# Interface substitutions in a minibinder designed against the transcriptional repressor GlcR

Target sequence, from the HTH-type transcriptional repressor GlcR: MFAIERIKIIKNYLIENKQLEVNILSKMLNVSEVTIRRDLEKLEKEGFITRTHGGAVLNSEDNIYIENNLTDNAYEESTDYNDIADIAIEMINDDDVIMLSNGIINLSIAKKLITKKNLTIVTNDILIAAELANHQTIKVILLGGVIDSSTKSVFGTLTIDNLNLFFVNKLFIEVNGISSNLDVTVSSINIASLIQASIKNSNERIVLCSSEAFKKNSFYKVGKLTEITEKIITSPNIDDNFKTEIFNNNIQLFTSVNAFEDHL

Starting sequence of the 82-residue binder: DEELRRLAREALEVLDRYFEAEPDSPEARRLRREIERLIRRIVELARRNPKLKFFARMLERGLEKGSMKALKFYTENVAHYA

The predicted pose of the binder on its target:
Amino acid sequence: MFAIERIKIIKNYLIENKQLEVNILSKMLNVSEVTIRRDLEKLEKEGFITRTHGGAVLNSEDNIYIENNLTDNAYEESTDYNDIADIAIEMINDDDVIMLSNGIINLSIAKKLITKKNLTIVTNDILIAAELANHQTIKVILLGGVIDSSTKSVFGTLTIDNLNLFFVNKLFIEVNGISSNLDVTVSSINIASLIQASIKNSNERIVLCSSEAFKKNSFYKVGKLTEITEKIITSPNIDDNFKTEIFNNNIQLFTSVNAFEDHL
Amino acid sequence: DEELRRLAREALEVLDRYFEAEPDSPEARRLRREIERLIRRIVELARRNPKLKFFARMLERGLEKGSMKALKFYTENVAHYA
């Protein structure tokens, strides 16, 4: 089998499965693990994947294909994001000054803000700004800087300088990982830097994540959950160890009533 | 707020007995009615406290949906933060 043909098979596998194990793929394709690792090095150089211990995952920037599907009407039917956003909306009052950092959960919140009045929204997310641009009583401040195409969001020194001009009542922070030691992690250094600057310019910070964030760590640390927030909104399928640790640190844990099994 | 905390702990004890009882038994139905009564009292008191107002709203939604697991979850939060 030619290398070009093999790499095409590996790419298709990753698109469908989001991750792979070297040993499994070696057996499936009947090639050595060394050969698979060489193919993964090429794909990593191209920016298609991130290497893991024993395998690879499809890059989070390539999750745009998944996000595009999630922003369609099917989004409303199938994800924890809508339930998390419903909880967050209950924390937002008319006249609030809010920062929504970039991300799909914060975009879901933005879509629900139509019921609120006289808000001021600061964001670095172009999609959030676009969602709110036509709202009659919402003032949108879109931070300036360099556009990152994978997140459709703005980052950089200019963005941080803009952010430091404002002070917000509530900051909603979307994160990708929370370790057993309550280290908060995100998928890029740009997101980490933005969040760290945002924390300093807010009265109250609310952390948003799906329950998947507790199952993995992302590469870039933001800080300790206990130092960042007193409130976290997530899915109810969180391990008891995390629930206990969050509770013992006086962090309020919020989840949607719609996720409880009694309704089945 | 000693009354609210005591009431929340009483509701949690009844909730624990509900989850131990035979599903759809006469005892489970009786315990459900008692839980709902206690939770309505908890909501009345908790909505007056700005720190607990959100939990009170979630308890109301739990009553509307008939979700005993949701009632337990948010009553635990009221008991802790009251």

The site on GlcR combines a helix carrying Ile87, Glu90 and Met91 with a region near the C-terminus. That region includes helical Lys243 and Phe247, a short strand from Gln252 to Phe254, and a stretch running through Thr255, Val257, Phe260 and Asp262. The starting binder meets this surface with its third and fourth helices.

All structures and binding effects described here are computational predictions, and none is measured. Each variant is built on the baseline, meaning the best design so far, and compared with it.

## 1. p.Gly66Arg and p.Ala70Val

Computed against the starting design, p.Gly66Arg with p.Ala70Val is negative for binding. Originally, binder loop residue Gly66 grazes target Asp262, and Ala70 in helix 4 rests against target Val257 and Phe260. The variant cannot be placed reliably on the target, so its contacts are unknown. Lost loop flexibility or crowding by the branched valine could be responsible. The starting design remains the baseline.

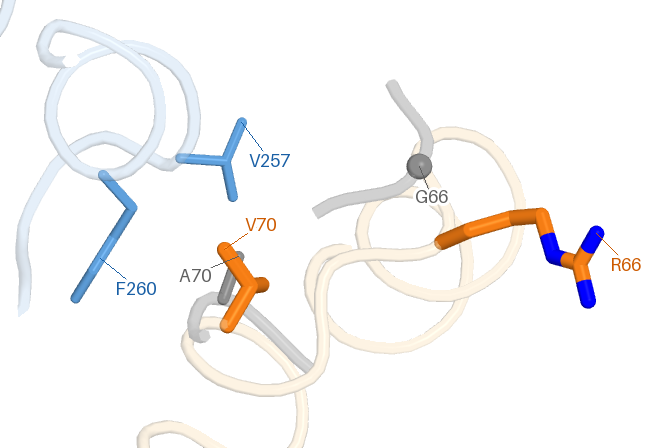
Binder p.Ala70Val and p.Gly66Arg are shown with target Val257 and Phe260, with old side chains in gray, new ones in orange and target residues in blue. Here and below, any dashes link polar atoms that lie close in one sampled model; the text goes by what most predictions agree on, which may be fewer bonds.

## 2. p.Arg61Asn and p.Tyr74Asn

Under p.Arg61Asn and p.Tyr74Asn, the interface is predicted to weaken. In the baseline, binder Arg61 (helix 3) forms a salt bridge with target Glu90, binder Tyr74 (helix 4) hydrogen-bonds to the backbone of target Thr255, and both touch target Val257. The variant yields no dependable bound structure. Asparagine is short and neutral, so it plausibly fills neither role, although the two effects are not separated. Neither substitution is kept.

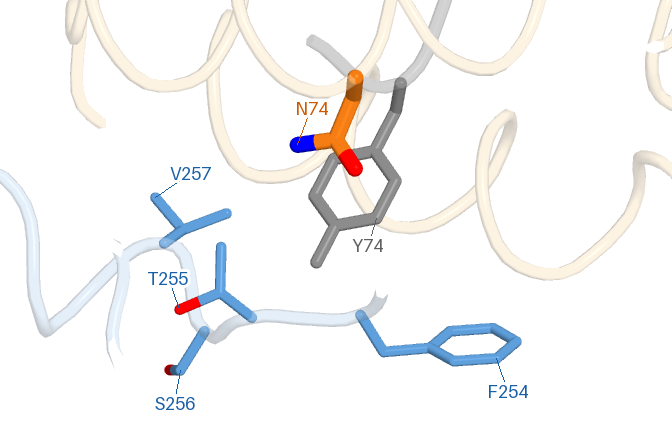
Binder p.Tyr74Asn is shown with target Phe254, Thr255, Ser256 and Val257.

## 3. p.Phe55Tyr

The net prediction for p.Phe55Tyr is improved binding. Binder Phe55 in helix 3 lies against target Phe254, whereas tyrosine only brushes target Gln252, Leu253 and Phe254. A hydroxyl may suit this partly polar strand, but such faint contacts do not explain the gain. This variant becomes the baseline.

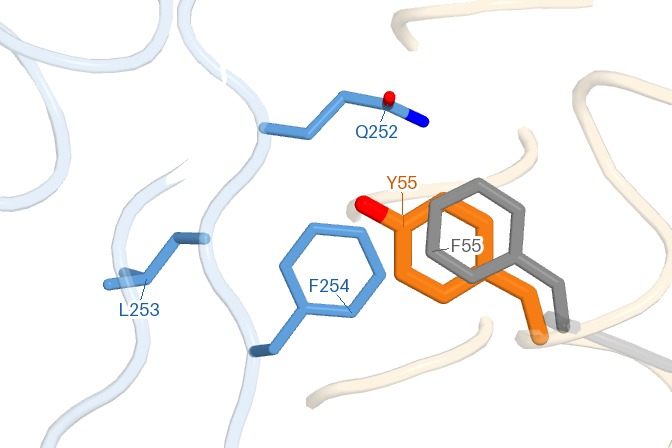
Binder p.Phe55Tyr is shown with target Gln252, Leu253 and Phe254.

## 4. p.Lys65Arg and p.His80Arg

Relative to the baseline, the computed effect of p.Lys65Arg with p.His80Arg is roughly flat for binding. Binder Lys65 in helix 3 touches target Val257 and hydrogen-bonds to target Asn258, while its replacement finds no lasting partner. In helix 4, binder Arg80 leans on target Phe247 as histidine does.

Nearby, binder Phe54 trades target Ile87 for Met91 and Lys231, binder Met58 moves from target Val257 to Phe254, and binder Tyr74 loses target Val257. These changes may offset one another. The baseline stands.

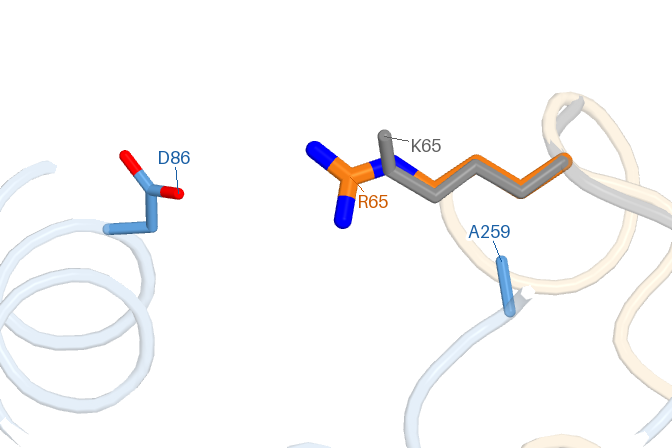
Binder p.Lys65Arg is shown with target Asp86 and Ala259, with the old binder superposed on the new pose.

## 5. p.Lys69Arg and p.Tyr81Leu

With p.Lys69Arg and p.Tyr81Leu, both in helix 4, the interface is expected to become weaker. Binder Arg69 retains the contact with target Phe260 and adds packing and a salt bridge with target Asp262. Binder Leu81 still touches target Gln252, but lacks the tyrosine's hydrogen bonds to the target backbone at Ile251 and Gln252. That loss may outweigh the gains, which also include a salt bridge from binder Glu76 to target Lys243, but neither substitution is tested alone. Both are dropped.

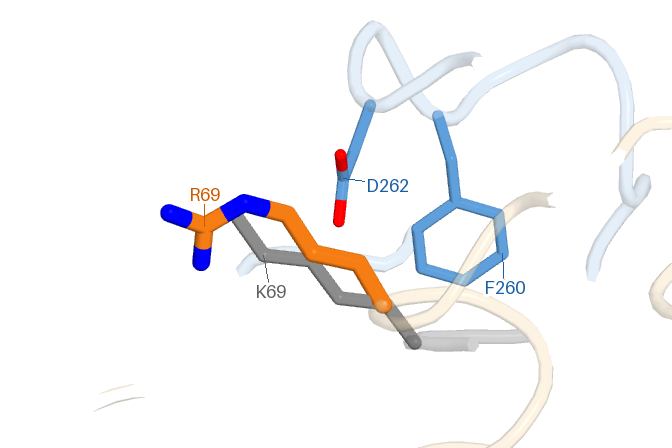
Binder p.Lys69Arg is shown with target Phe260 and Asp262.

## 6. p.Phe54Met

For p.Phe54Met, the predicted result is greatly improved binding. Binder Phe54 in helix 3 contacts target Ile87 and Phe254; methionine keeps Phe254 and reaches target Glu90 and Met91. Binder Met58 takes over target Ile87, binder Arg61 gains a hydrogen bond to the backbone of target Asp86, and binder Lys69 forms a salt bridge with target Asp262. Binder Met58 and Tyr74 both leave target Val257.

A flexible hydrophobic chain probably fits between the target's helix and strand more easily than a rigid ring, letting its neighbours settle. This variant is the new baseline.

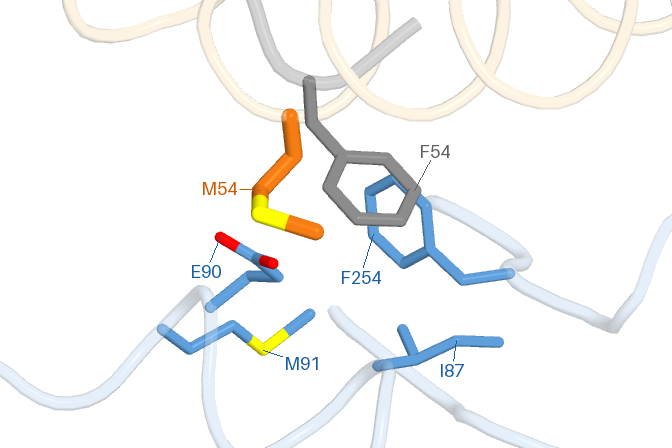
Binder p.Phe54Met is shown with target Ile87, Glu90, Met91 and Phe254.

## 7. p.Tyr74Ser

Computed against the baseline, p.Tyr74Ser is strongly negative for binding. Binder Tyr74 sets its ring against target Phe254 and Phe260 and hydrogen-bonds to the backbone of target Thr255. Serine makes no persistent contact, and the links from binder Arg61 to target Asp86 and from binder Lys69 to target Asp262 also disappear. A hydroxyl alone appears insufficient without the ring that supplies reach and buried surface. Tyr74 is retained.

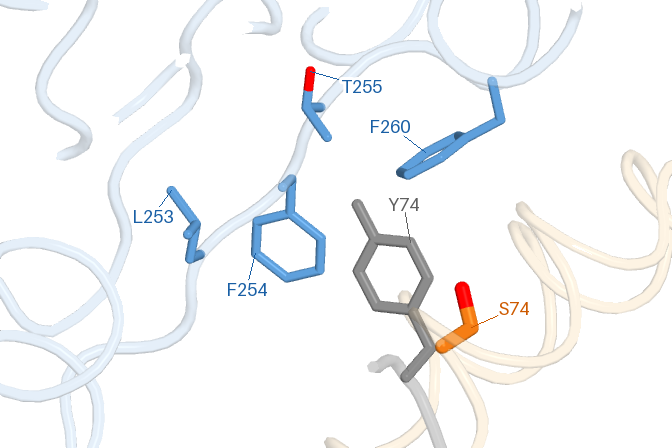
Binder p.Tyr74Ser is shown with target Leu253, Phe254, Thr255 and Phe260.

## 8. p.Ala70Arg and p.Phe73Tyr

Under p.Ala70Arg and p.Phe73Tyr, the modelled interface becomes much weaker. Binder Arg70 keeps the alanine's contact with target Val257 but not with Phe260. A turn further along helix 4, binder Phe73 lies against target Leu253 and Phe260; tyrosine instead hydrogen-bonds to the Leu253 backbone and touches target Thr255.

The binder changes position, meeting target Leu264 and losing the salt bridge from its Arg57 to target Glu90. Added bulk or polarity may displace helix 4 from the nonpolar patch, though either substitution could be the cause. The baseline is unchanged.

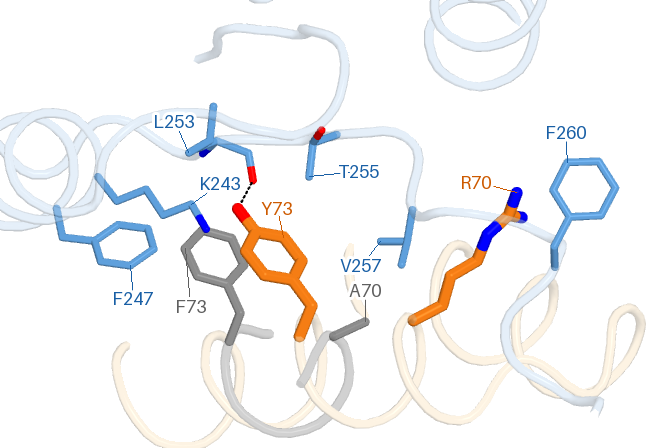
Binder p.Phe73Tyr and p.Ala70Arg are shown with target Lys243, Phe247, Leu253, Thr255, Val257 and Phe260.

## 9. p.Met58His

The prediction for p.Met58His is far poorer binding. Binder Met58 in helix 3 spans target Ile87 and Phe254, whereas histidine touches only Phe254. The hydrogen bond from binder Arg61 to target Asp86 and the salt bridge from binder Lys69 to target Asp262 are lost too. A rigid, polar imidazole is probably ill suited to this hydrophobic gap. Met58 stays.

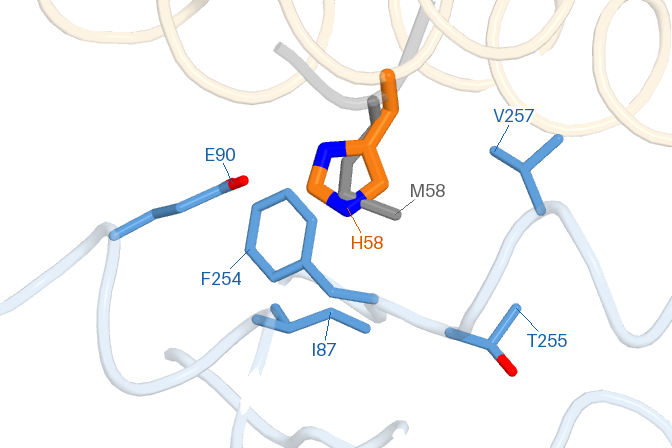
Binder p.Met58His is shown with target Ile87, Glu90, Phe254, Thr255 and Val257.

## 10. p.Arg61Lys and p.Asn77Gln

Compared with the baseline, p.Arg61Lys with p.Asn77Gln is computed to be positive for binding. Binder Lys61 gives up the hydrogen bond to target Asp86, but preserves the salt bridge with target Glu90 and lies along both Glu90 and Val257. In helix 4, binder Gln77 maintains contact with target Phe247 and adds a hydrogen bond to the backbone of target Leu253. Its extra methylene plausibly brings the amide within reach of the strand, but the gain can be assigned only to the pair. Both enter the baseline.

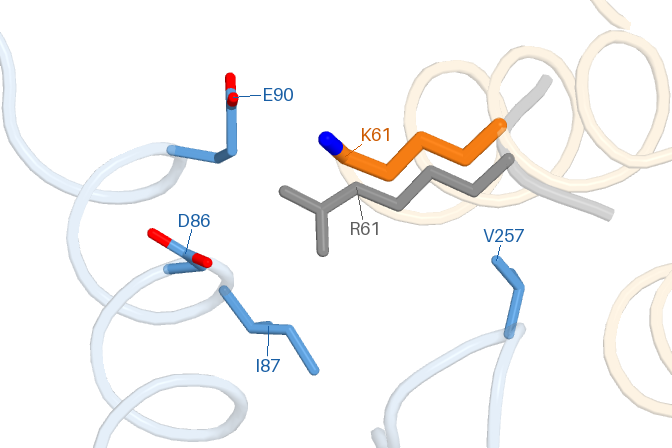
Binder p.Arg61Lys is shown with target Asp86, Ile87, Glu90 and Val257.

## 11. p.Tyr55Ser

Under p.Tyr55Ser, the interface is predicted to be neither appreciably stronger nor weaker. In this baseline, binder Tyr55 hydrogen-bonds to target Gln252 and rests against target Gln252 and Phe254. Serine keeps only the hydrogen bond, while binder Gln77 shifts from target Phe247 to Gln252. The ring seems dispensable here, at least while the polar contact survives. The baseline keeps Tyr55.

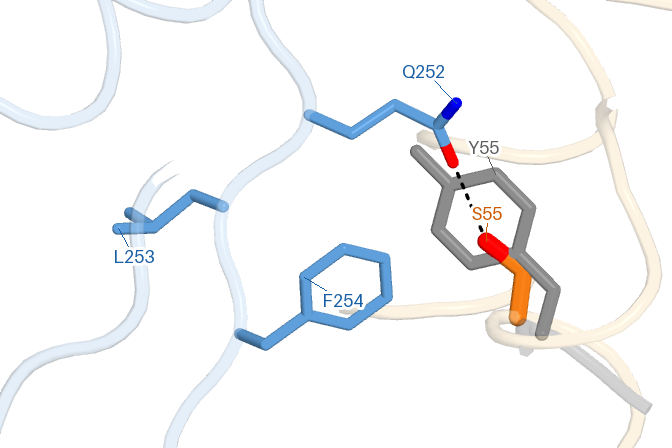
Binder p.Tyr55Ser is shown with target Gln252, Leu253 and Phe254.

## 12. p.Ser67Leu

On balance, p.Ser67Leu leaves predicted binding essentially unaffected. Binder Ser67, in the loop between helices 3 and 4, skims target Val257, Phe260, Asp262 and Leu264. Leucine sits against target Val257 and Glu261, but packing is lost between binder Lys61 and target Glu90 and between binder Lys69 and target Asp262, which may cancel any benefit. The substitution is not adopted.

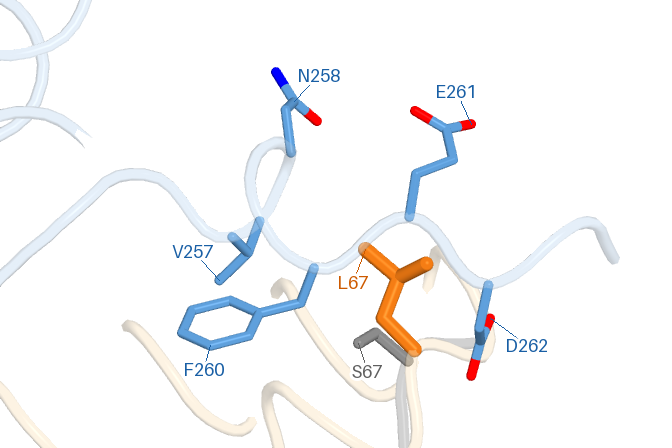
Binder p.Ser67Leu is shown with target Val257, Asn258, Phe260, Glu261 and Asp262.

## 13. p.Ala70Tyr and p.Phe73Leu

The computed effect of p.Ala70Tyr with p.Phe73Leu, against the baseline, is strongly negative for binding. Binder Tyr70 keeps target Val257 and Phe260, adds target Ser256 and hydrogen-bonds to the backbone of target Thr255. Binder Leu73, however, loses the phenylalanine's packing with target Leu253 and only grazes target Thr255 and Phe260.

Further away, binder Lys51 loses its backbone hydrogen bond to target Gln252, and binder Met58 leaves target Ile87. Bulk at position 70 may pry the partners apart, leucine may underfill position 73, or both. Neither is carried forward.

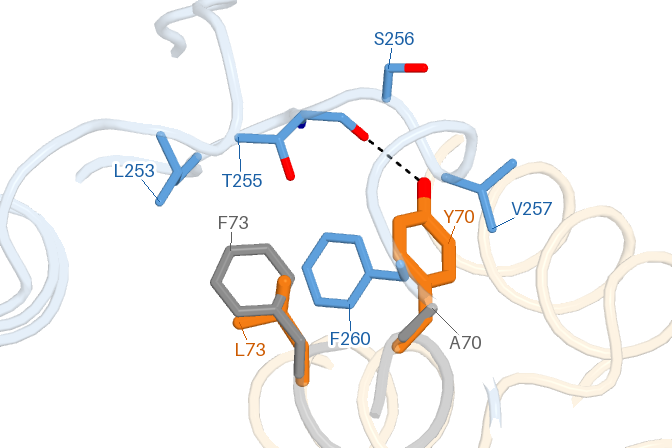
Binder p.Ala70Tyr and p.Phe73Leu are shown with target Leu253, Thr255, Ser256, Val257 and Phe260.

## 14. p.Tyr55Phe and p.Glu76Tyr

With p.Tyr55Phe and p.Glu76Tyr, the interface is expected to become stronger. Restoring binder Phe55 removes the hydrogen bond to target Gln252 but preserves packing with target Gln252 and Phe254. In helix 4, binder Glu76 scarcely reaches target Phe247, whereas tyrosine lies against it. This aromatic pairing is a plausible source of the gain, although no variant isolates it. Both substitutions are kept.

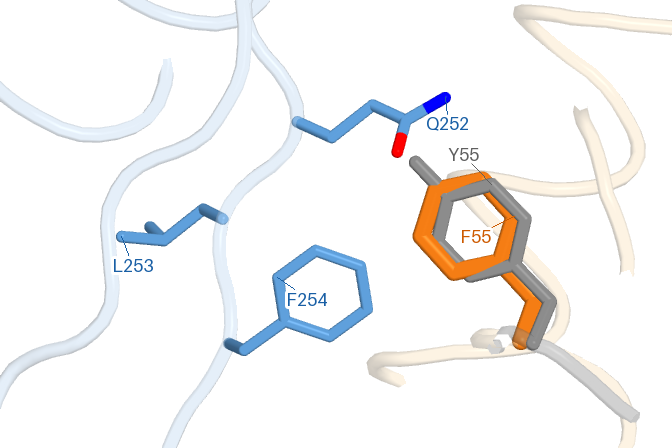
Binder p.Tyr55Phe is shown with target Gln252, Leu253 and Phe254.

## Final design and target preferences

The best design overall is variant 14: DEELRRLAREALEVLDRYFEAEPDSPEARRLRREIERLIRRIVELARRNPKLKMFARMLEKGLEKGSMKALKFYTYQVAHYA

It differs from the start by p.Phe54Met, p.Arg61Lys, p.Glu76Tyr and p.Asn77Gln. Its predicted binding is far better than that of the starting design, and its interface is modelled with confidence.

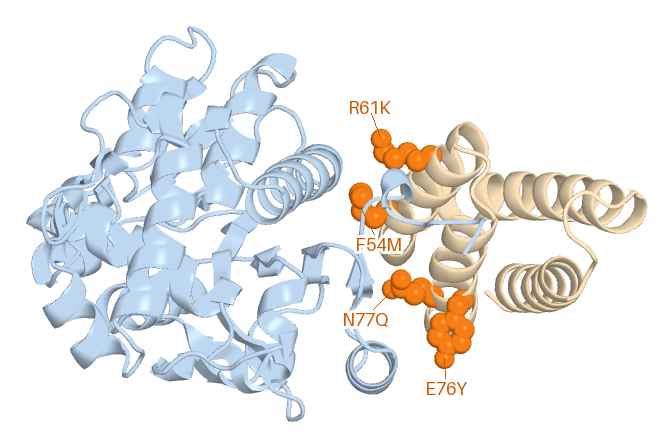
The final complex is shown with the target in pale blue, the binder in pale orange and side chains that differ from the start as orange spheres.

In binder helix 3, the predictions favor flexible hydrophobic side chains, Met54 and Met58, against the target's Ile87, Met91 and Phe254. Positive residues at binder positions 57 and 61 pair with target Glu90. Position 55 is more tolerant, with no single side chain clearly required.

In helix 4, they favor a small Ala70 beside target Val257 and Phe260, a nonpolar Phe73 ring over target Leu253 and Phe260, and Tyr74 reaching the backbone of target Thr255. Binder Gln77 and Tyr81 add hydrogen bonds to the target backbone, and Tyr76 covers target Phe247. Except for Tyr74, these helix 4 preferences rest on paired substitutions.

The predictions argue most directly against shortening binder Tyr74 to serine or placing a polar ring at position 58. Less directly, they disfavor enlarging Ala70 or replacing Phe73 or Tyr81. An added local contact, as at position 67 or 70, is no assurance of better predicted binding when contacts elsewhere are lost.